Our target is the ribosomal protein S18-alanine N-acetyltransferase from Vagococcus.

Here is the target sequence: MVKEIDTNKLGEAFYQISATSFDQGSPWSKEQFISFFNQEHHIHVIAERDNEIAGFLLLSFCYEDSEIELIATSSEYQRSGVGQELMLKGLELLKENEVTRLLLEVRESNEKAQLFYKKIGFKELGRRKKYYHKPQEDALIWHLDL

And here is the starting antibody Fv, with heavy and light chains each numbered sequentially: VH: QVQLQQSGPELVRPGASVKMSCKASGYTSTKFHTHWVKQRPGQALEWIGMIYGYTGSATLNQKFRGKATLNVDKSSNTAYMQLSSLTSEDSAVYYCARLYAGSVYWGQGTTLTVSS VL: DIQMTQSPASLSASVGETVTITCRASENILRRLTWYQQKQGKSPQLLVYNADLLKEGVPSRFSGSGSGTQFSLKINSLQPEDFGGYFCQHHFSYPLTFGGGTKLEVK

The two are predicted to dock like this:
């Protein structure tokens, strides 16, 4: 049953997942998650397992372009198809909004995520030097035609 | 290579209507938006609106509601813009464009002159 | 509507100089800003998209930077072919809007 969104509860859930999914802790504060839910042309996608949130995907778009703002899977549900489910749902929602392109940023060292994105069909588009911190490294910019 | 070929220059009288075209070539997909942009000499460009080739769904800048109408013909992969109730303020170069991050293409422009 | 304020409106420089053009958005547009070059009588040409991603084939002397509300286009060591018009465009929300443009002229 989908109820009216309680943005505080949802923000806390996303924060907790982020805190354990990234080596350096959550890249966003709880307040940043809550702020995301209130913005026009912002989409959040949830995957559930065992009646709890197992992962999320945050997207933003304008006309035909979109970006992955953040994607995270709970450490308990890794390798259970959560990432795939999130992406498929997200792509469907983007297509419903007539979006035709999706961009993302990924750490140069994150080979696992890069393989996942290649499997989906993403291609490398560019690079932002010294974009990430702790540790400092480049971001690869990838895109997918929808 | 993708190319956007626009129809030729137009000279029209005030009060008339004009229809200009933008044909896409270099790929066969209709799953892209065609944007329309107005440029008057010495002025900033103005976004008129866009139309999705696959569905024919159009989004207009409110400034151009009642002035511009956008259409597509999927079989020829051609977008059209009609401008109505023309005045001297409509004299401009009109571009069609695919404004896609990393893959931007502009037509060559259609010059419209509205003259009595 | 998001207002794009571009400066300077005109700029004189010599070959070999470094110049910077700026755009300010009236609200946070993240990195959803594009830079174009437009020679007189020609259609615009993409230089930089998403604030700092250089289009393939554009010389590396061009670079974009910024996020949020403040953005810059920098041209190092100007070449004769760099003189002309430049403008920014946001792609954050409808309607899309453009900066007023910068005319870069040879001194």
């Amino acid at each position: 049953m989908v109820k009216e969104i309680d943005t505080n509860k949802l923000g806390e859930a996303f924060y907790q997942i982020s805190a354990t999914s990234f080596d350096q802790g959550s890249p966003w504060s709880k307040e940043q998650f809550i702020s995301f839910f209130n913005q026009e042309h912002h989409i959040h996608v949830i995957a559930e397992r065992d009646n709890e949130i197992a992962g999320f995907l945050l997207l933003s778009f304008c006309y035909e372009d979109s970006e992955i703002e953040l994607i995270a899977t709970s450490s308990e549900y890794q390798r259970s198809g959560v990432g795939q489910e999130l992406m498929l749902k997200g792509l469907e929602l983007l297509k419903e909004n007539e979006v035709t392109r999706l961009l993302l940023e990924v750490r140069e060292s994150n080979e696992k995520a890069q393989l996942f994105y290649k499997k989906i069909g993403f291609k490398e588009l560019g690079r932002r030097k010294k974009y990430y911190h702790k540790p400092q490294e480049d971001a690869l910019i990838w895109h997918l035609d929808l | 290579q993708v190319q956007l070929q626009q129809s030729g220059p137009e000279l029209v009288r005030p009060g008339a209507s004009v229809k200009m075209s933008c044909k896409a070539s270099g790929y066969t997909s209709t799953k892209f938006h065609t944007h329309w942009v107005k440029q008057r000499p010495g002025q900033a460009l103005e976004w008129i609106g866009m139309i999705y080739g696959y569905t024919g769904s159009a989004t207009l800048n409110q400034k151009f509601r009642g002035k511009a109408t956008l259409n597509v013909d999927k079989s020829s992969n051609t977008a059209y813009m009609q401008l109505s109730s023309l005045t001297s303020e409509d004299s401009a170069v009109y571009y069609c464009a695919r404004l896609y991050a990393g893959s931007v293409y502009w037509g060559q422009g259609t010059t419209l002159t509205v003259s009595s | 509507d998001i207002q794009m304020t571009q400066s300077p409106a005109s700029l004189s420089a010599s070959v070999g100089e470094t110049v910077t053009i700026t755009c300010r958005a009236s609200e946070n547009i993240l990195r959803r800003l594009t830079w174009y070059q437009q020679k007189q009588g020609k259609s615009p040409q993409l230089l930089v998209y998403n604030a700092d991603l250089l289009k393939e084939g554009v010389p590396s002397r061009f670079s974009g930077s910024g996020s949020g509300t403040q953005f810059s286009l920098k041209i190092n060591s100007l070449q004769p072919e760099d003189f002309g018009g430049y403008f920014c465009q946001h792609h954050f929300s409808y309607p899309l809007t453009f900066g007023g443009g910068t005319k870069l002229e040879v001194k």

Every structure and binding outcome we discuss is a computer prediction, and none comes from an experiment.

We begin with H to Y at heavy position 33 and L to I at light position 53. If we make these mutations, the antibody is predicted to bind less strongly. The tyrosine reaches the target's T100 and the backbone of E98, but gives up the histidine's hydrogen bond to E64. The isoleucine still touches the target's I141 but loses R128, and several contacts with target Y63 disappear. Either mutation could be responsible, and we keep neither.

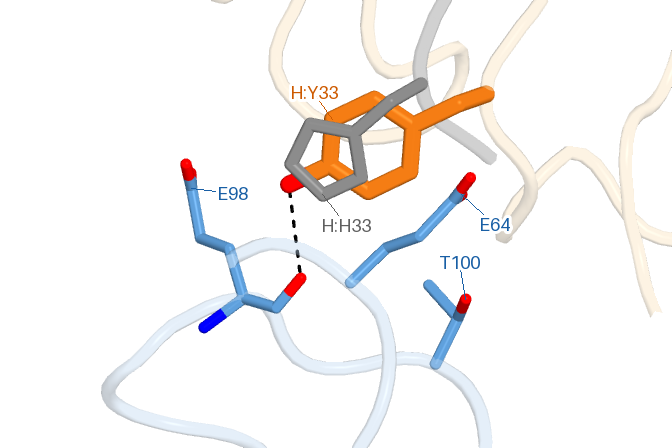
Heavy H to Y at position 33 near target E64, E98 and T100, with the old side chain gray, the new one orange and the target's residues blue. The close-ups each come from a single predicted structure, whose polar contacts are dashed; the text counts only contacts that most of the models share.

Next, take L to I at light position 30 and L to D at light position 53. Together they greatly reduce predicted binding, and the variant has no reliable placement on the target. Light L30 only grazes the target's E69, whereas light L53 rests against R128 and I141. An aspartate might seem a good partner for arginine, but it is a poor neighbor for isoleucine, which may be the trouble.

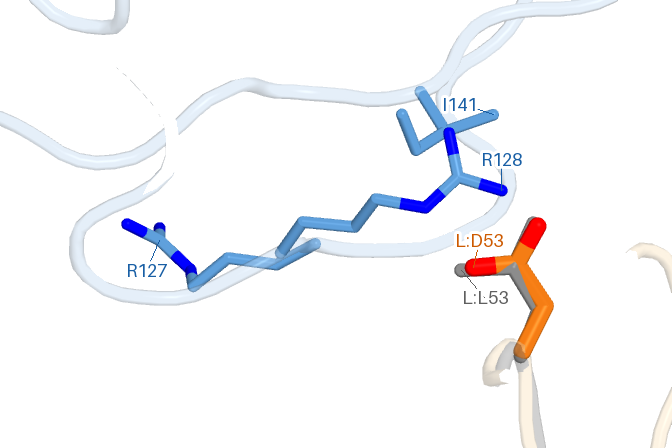
Light L to D at position 53 near target R127, R128 and I141, with the variant laid onto the earlier design's pose.

Now we try S to L at light position 93 and Y to L at light position 94. This variant falls far behind the best design so far in predicted binding, with no dependable pose. The serine hardly meets the target's C62, while the tyrosine lies against its Y63. Losing that aromatic contact or crowding the loop could matter, but we cannot separate the two.

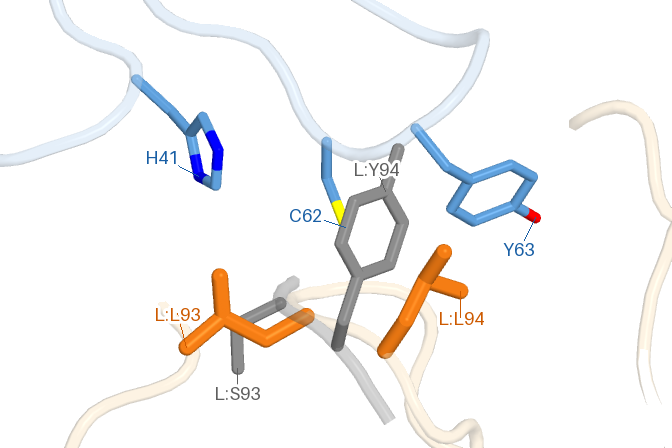
Light S to L at position 93 and Y to L at position 94, near target H41, C62 and Y63.

What about R to N at light position 31? With this mutation alone, the antibody is expected to bind far less strongly, and its pose becomes uncertain. The arginine sits close to the target's R128, so removing a positive charge looks like relief from repulsion. The contacts do not explain why it costs so much.

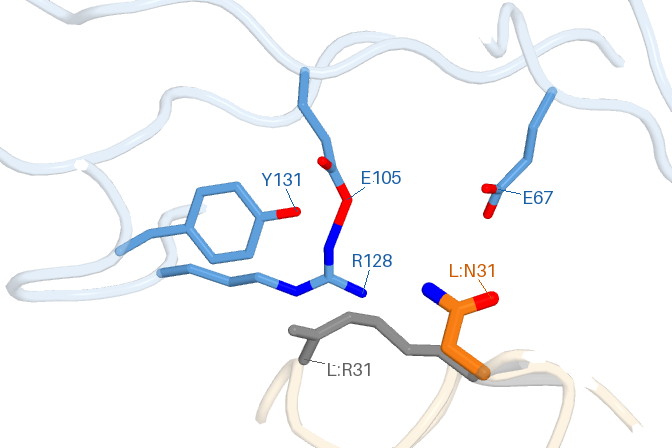
Light R to N at position 31 near target E67, E105, R128 and Y131.

Our next pair is R to K at light position 32 and D to I at light position 52. It sharply lowers predicted binding and leaves no trustworthy pose. Light R32 hydrogen-bonds to the side chain and backbone of target S60 and leans on F61. Lysine keeps the charge but lacks arginine's broad, flat hydrogen-bonding group. Meanwhile, isoleucine cannot replace the salt bridge from light D52 to target R128. Either loss might be enough.

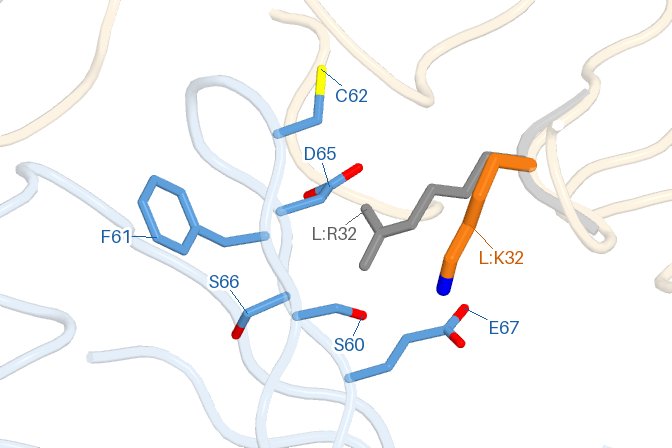
Light R to K at position 32 near target S60, F61 and E67, with the variant laid onto the earlier design's pose.

Consider F to I at heavy position 32 with N to I at light position 50. In the prediction, this variant underperforms the best design so far, and where it sits is unclear. The phenylalanine has no consistent contact with the target, though it may support its own loop. The asparagine hydrogen-bonds to target E67, which an isoleucine side chain cannot do, so that acid may lose a useful partner.

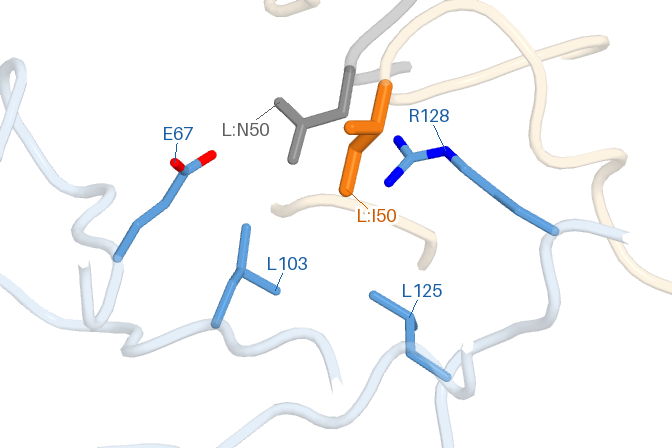
Light N to I at position 50 near target E67, L103, L125 and R128.

Then we have R to S at light position 32 and L to N at light position 96. If we make both, predicted binding is far weaker, without a settled pose. Serine is probably too short to reach target S60 and F61 as the arginine does, and asparagine puts a polar group where leucine meets the ring of target Y63. Both replacements for light R32 fare badly, though each comes with a second mutation.

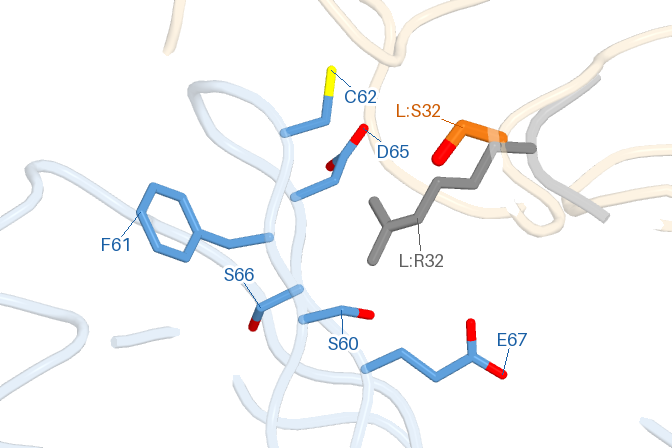
Light R to S at position 32 near target S60, F61 and E67.

Let's turn to heavy CDR3, with Y to R at position 100 and A to V at position 101. These mutations boost predicted binding. Like the tyrosine, heavy R100 lies against the target's E64 and R101, but it adds salt bridges to E64 and D145 and a hydrogen bond to the backbone of T100. The valine keeps the alanine's backbone hydrogen bonds to target D65 and R101 and now nestles against D65.

Those gains apparently outweigh the positive charge near target R101 and a lost hydrogen bond from heavy H33 to target E64. The pair shares the credit, and this becomes the best design so far.

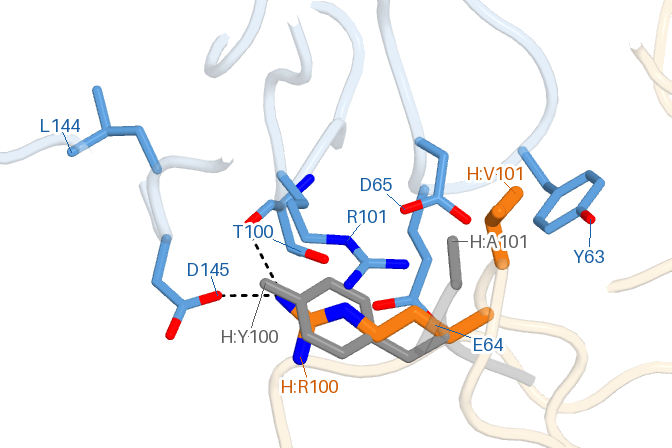
Heavy Y to R at position 100 and A to V at position 101, near target E64, D65, T100, R101 and D145.

From there, we try S to L at heavy position 57 and L to S at heavy position 99. The variant is predicted to trail the best design so far by a wide margin. The new leucine loses the serine's hydrogen bond to target E98. At heavy 99, contact with target Y63 gives way to a hydrogen bond to E64. Heavy H33 and H35 also bond to that glutamate, while heavy R100 loses its salt bridge there and heavy V101 its backbone bond to target D65. The new bonds seem a poor trade, and we leave this pair behind.

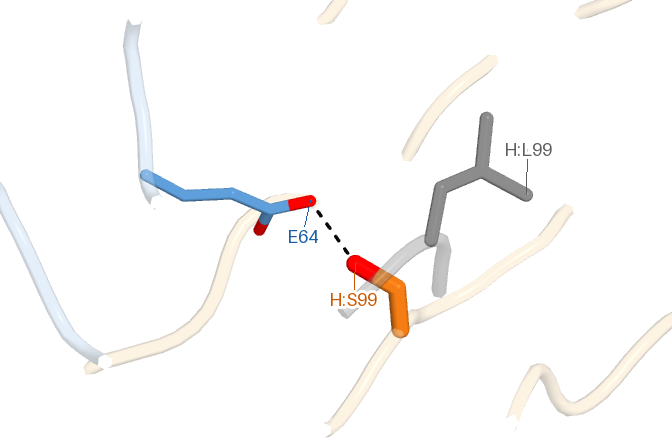
Heavy L to S at position 99 near target E64, with the old binder laid onto the new pose.

Now take F to S at light position 92. With this mutation, the antibody is expected to bind more strongly. Both side chains merely brush the target's C62, and the visible gain lies elsewhere, in a backbone hydrogen bond from heavy H33 to target E64. Perhaps shedding a bulky ring lets the interface settle, though local contacts offer no explanation. We carry the serine forward.

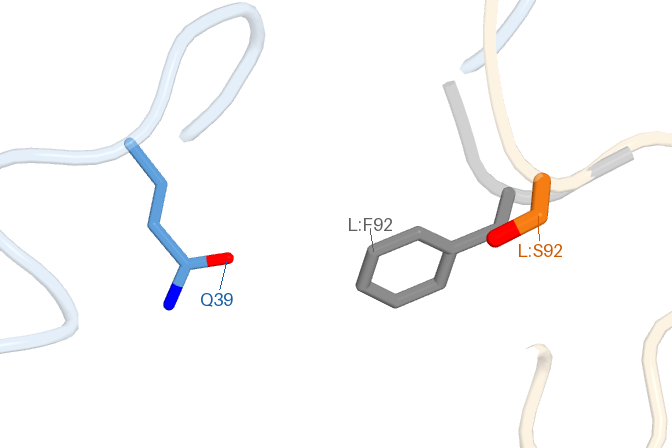
Light F to S at position 92, shown with target Q39.

Next come N to Y at light position 50 and Y to G at light position 94. Together they improve predicted binding. By this stage, light N50 holds only a backbone hydrogen bond to target R128. Tyrosine keeps it, and both hydrogen-bonds to and rests against target E67, plausibly offering the polar tip that isoleucine lacked.

The glycine gives up close contact with target H41 and Y63, so a ring at light 94 is dispensable in this setting. Elsewhere, heavy H35 gains a hydrogen bond to target E64 as heavy R98 loses a salt bridge to it. We cannot divide the credit, and both mutations join the best design so far.

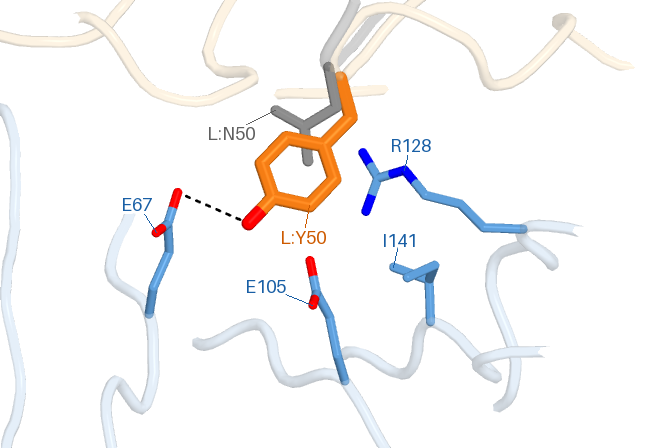
Light N to Y at position 50 near target E67, E105, R128 and I141.

Suppose we add L to T at heavy position 99 and D to N at light position 52. This variant is predicted to underperform the best design so far. The asparagine still touches target R128, but a neutral hydrogen bond replaces the salt bridge. The threonine bonds to target E64, which the leucine only skims, and heavy R100 loses close contact with that glutamate. We saw this with serine too, so a small polar residue at heavy 99 may unsettle its neighbor.

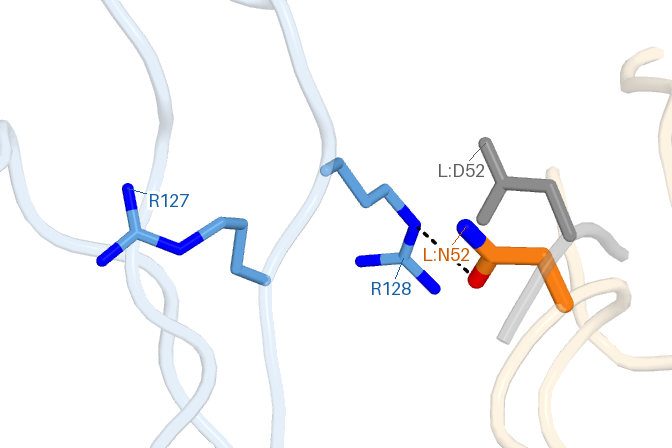
Light D to N at position 52 near target R127 and R128.

Another variant combines Y to N at heavy position 52 with G to I at light position 94. Here the model predicts weaker binding. The shorter asparagine keeps the tyrosine's contact with target E98 but no longer reaches T100, and heavy H33 lets go of E98. The isoleucine, like glycine, makes only glancing contact with target C62 and Y63. Thinner coverage of the target's E98 loop is a plausible cause, and we keep neither mutation.

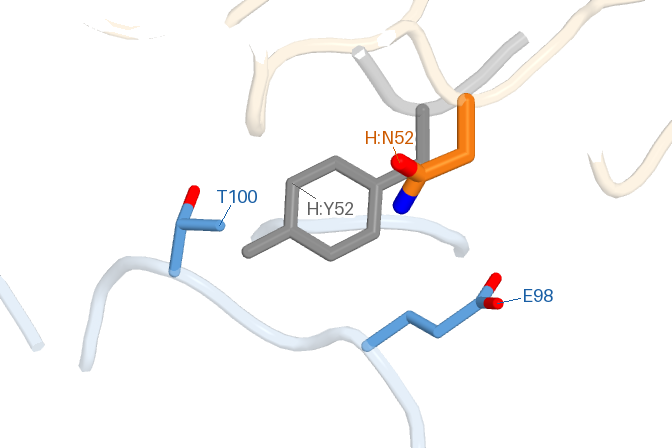
Heavy Y to N at position 52 near target E98 and T100.

Now consider Y to R at light position 50 and P to L at light position 95. This variant lags far behind the best design so far in predicted binding. The arginine forms salt bridges with target E67 and E105, but loses the ring's snug fit against E67 and brings positive charge near target R128. Light 95 scarcely touches target Y63 either way, yet losing proline may reshape the loop, and heavy W47 does lose contact with Y63. New salt bridges alone do not ensure a better prediction.

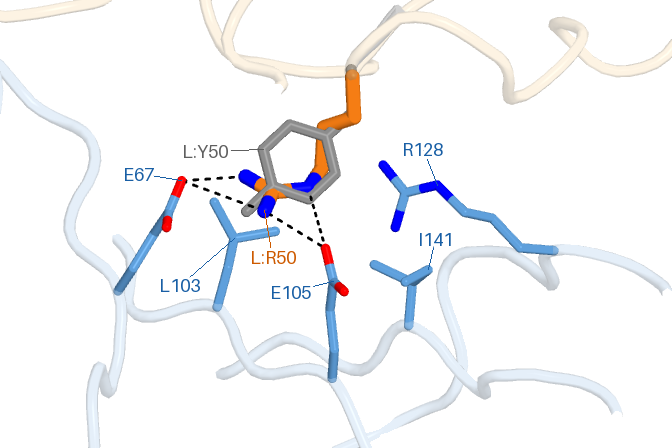
Light Y to R at position 50 near target E67, E105 and R128.

So the overall best design carries heavy R100 and V101 with light Y50, S92 and G94. It is predicted to bind far better than the starting antibody, and its modelled interface is a confident one.

Here is its sequence: VH: QVQLQQSGPELVRPGASVKMSCKASGYTSTKFHTHWVKQRPGQALEWIGMIYGYTGSATLNQKFRGKATLNVDKSSNTAYMQLSSLTSEDSAVYYCARLRVGSVYWGQGTTLTVSS VL: DIQMTQSPASLSASVGETVTITCRASENILRRLTWYQQKQGKSPQLLVYYADLLKEGVPSRFSGSGSGTQFSLKINSLQPEDFGGYFCQHHSSGPLTFGGGTKLEVK

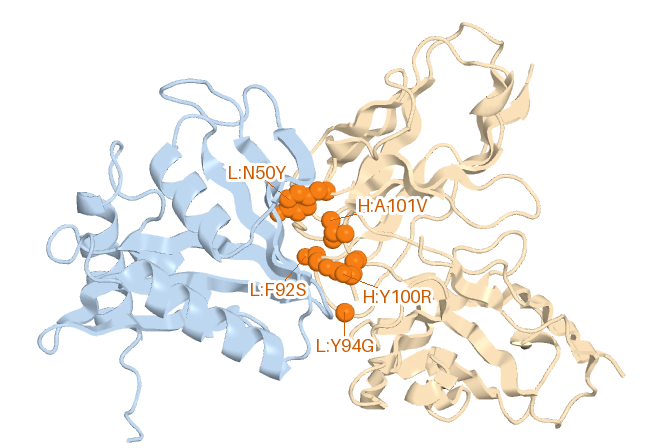
The final complex, with the target pale blue, the binder pale orange and the side chains that differ from the start as orange spheres.

What, then, does this target want? Around its Y63, the predictions favor hydrophobic side chains, here heavy W47 and M50 and light L96. Its acidic E64, D65 and D145 suit heavy H35, a long, positive heavy R100, and heavy V101 with its backbone hydrogen bonds. Its E98 and T100 loop suits rings at heavy 33 and 52 and hydroxyls at heavy 55 and 57.

Along the target's strands, the predictions favor light R32 for S60, E67 and E69, light Y50 for E67, and an acid at light 52 for R128. Light Y49 and L53 cover target L125 and I141, while light 92 and 94 can stay small.

They disfavor replacing light R31 with asparagine, despite the nearby like charge. More tentatively, since these mutations come in pairs, they argue against replacing light R32, neutralizing light D52, charging light 50 or 53, and putting small polar residues at heavy 99.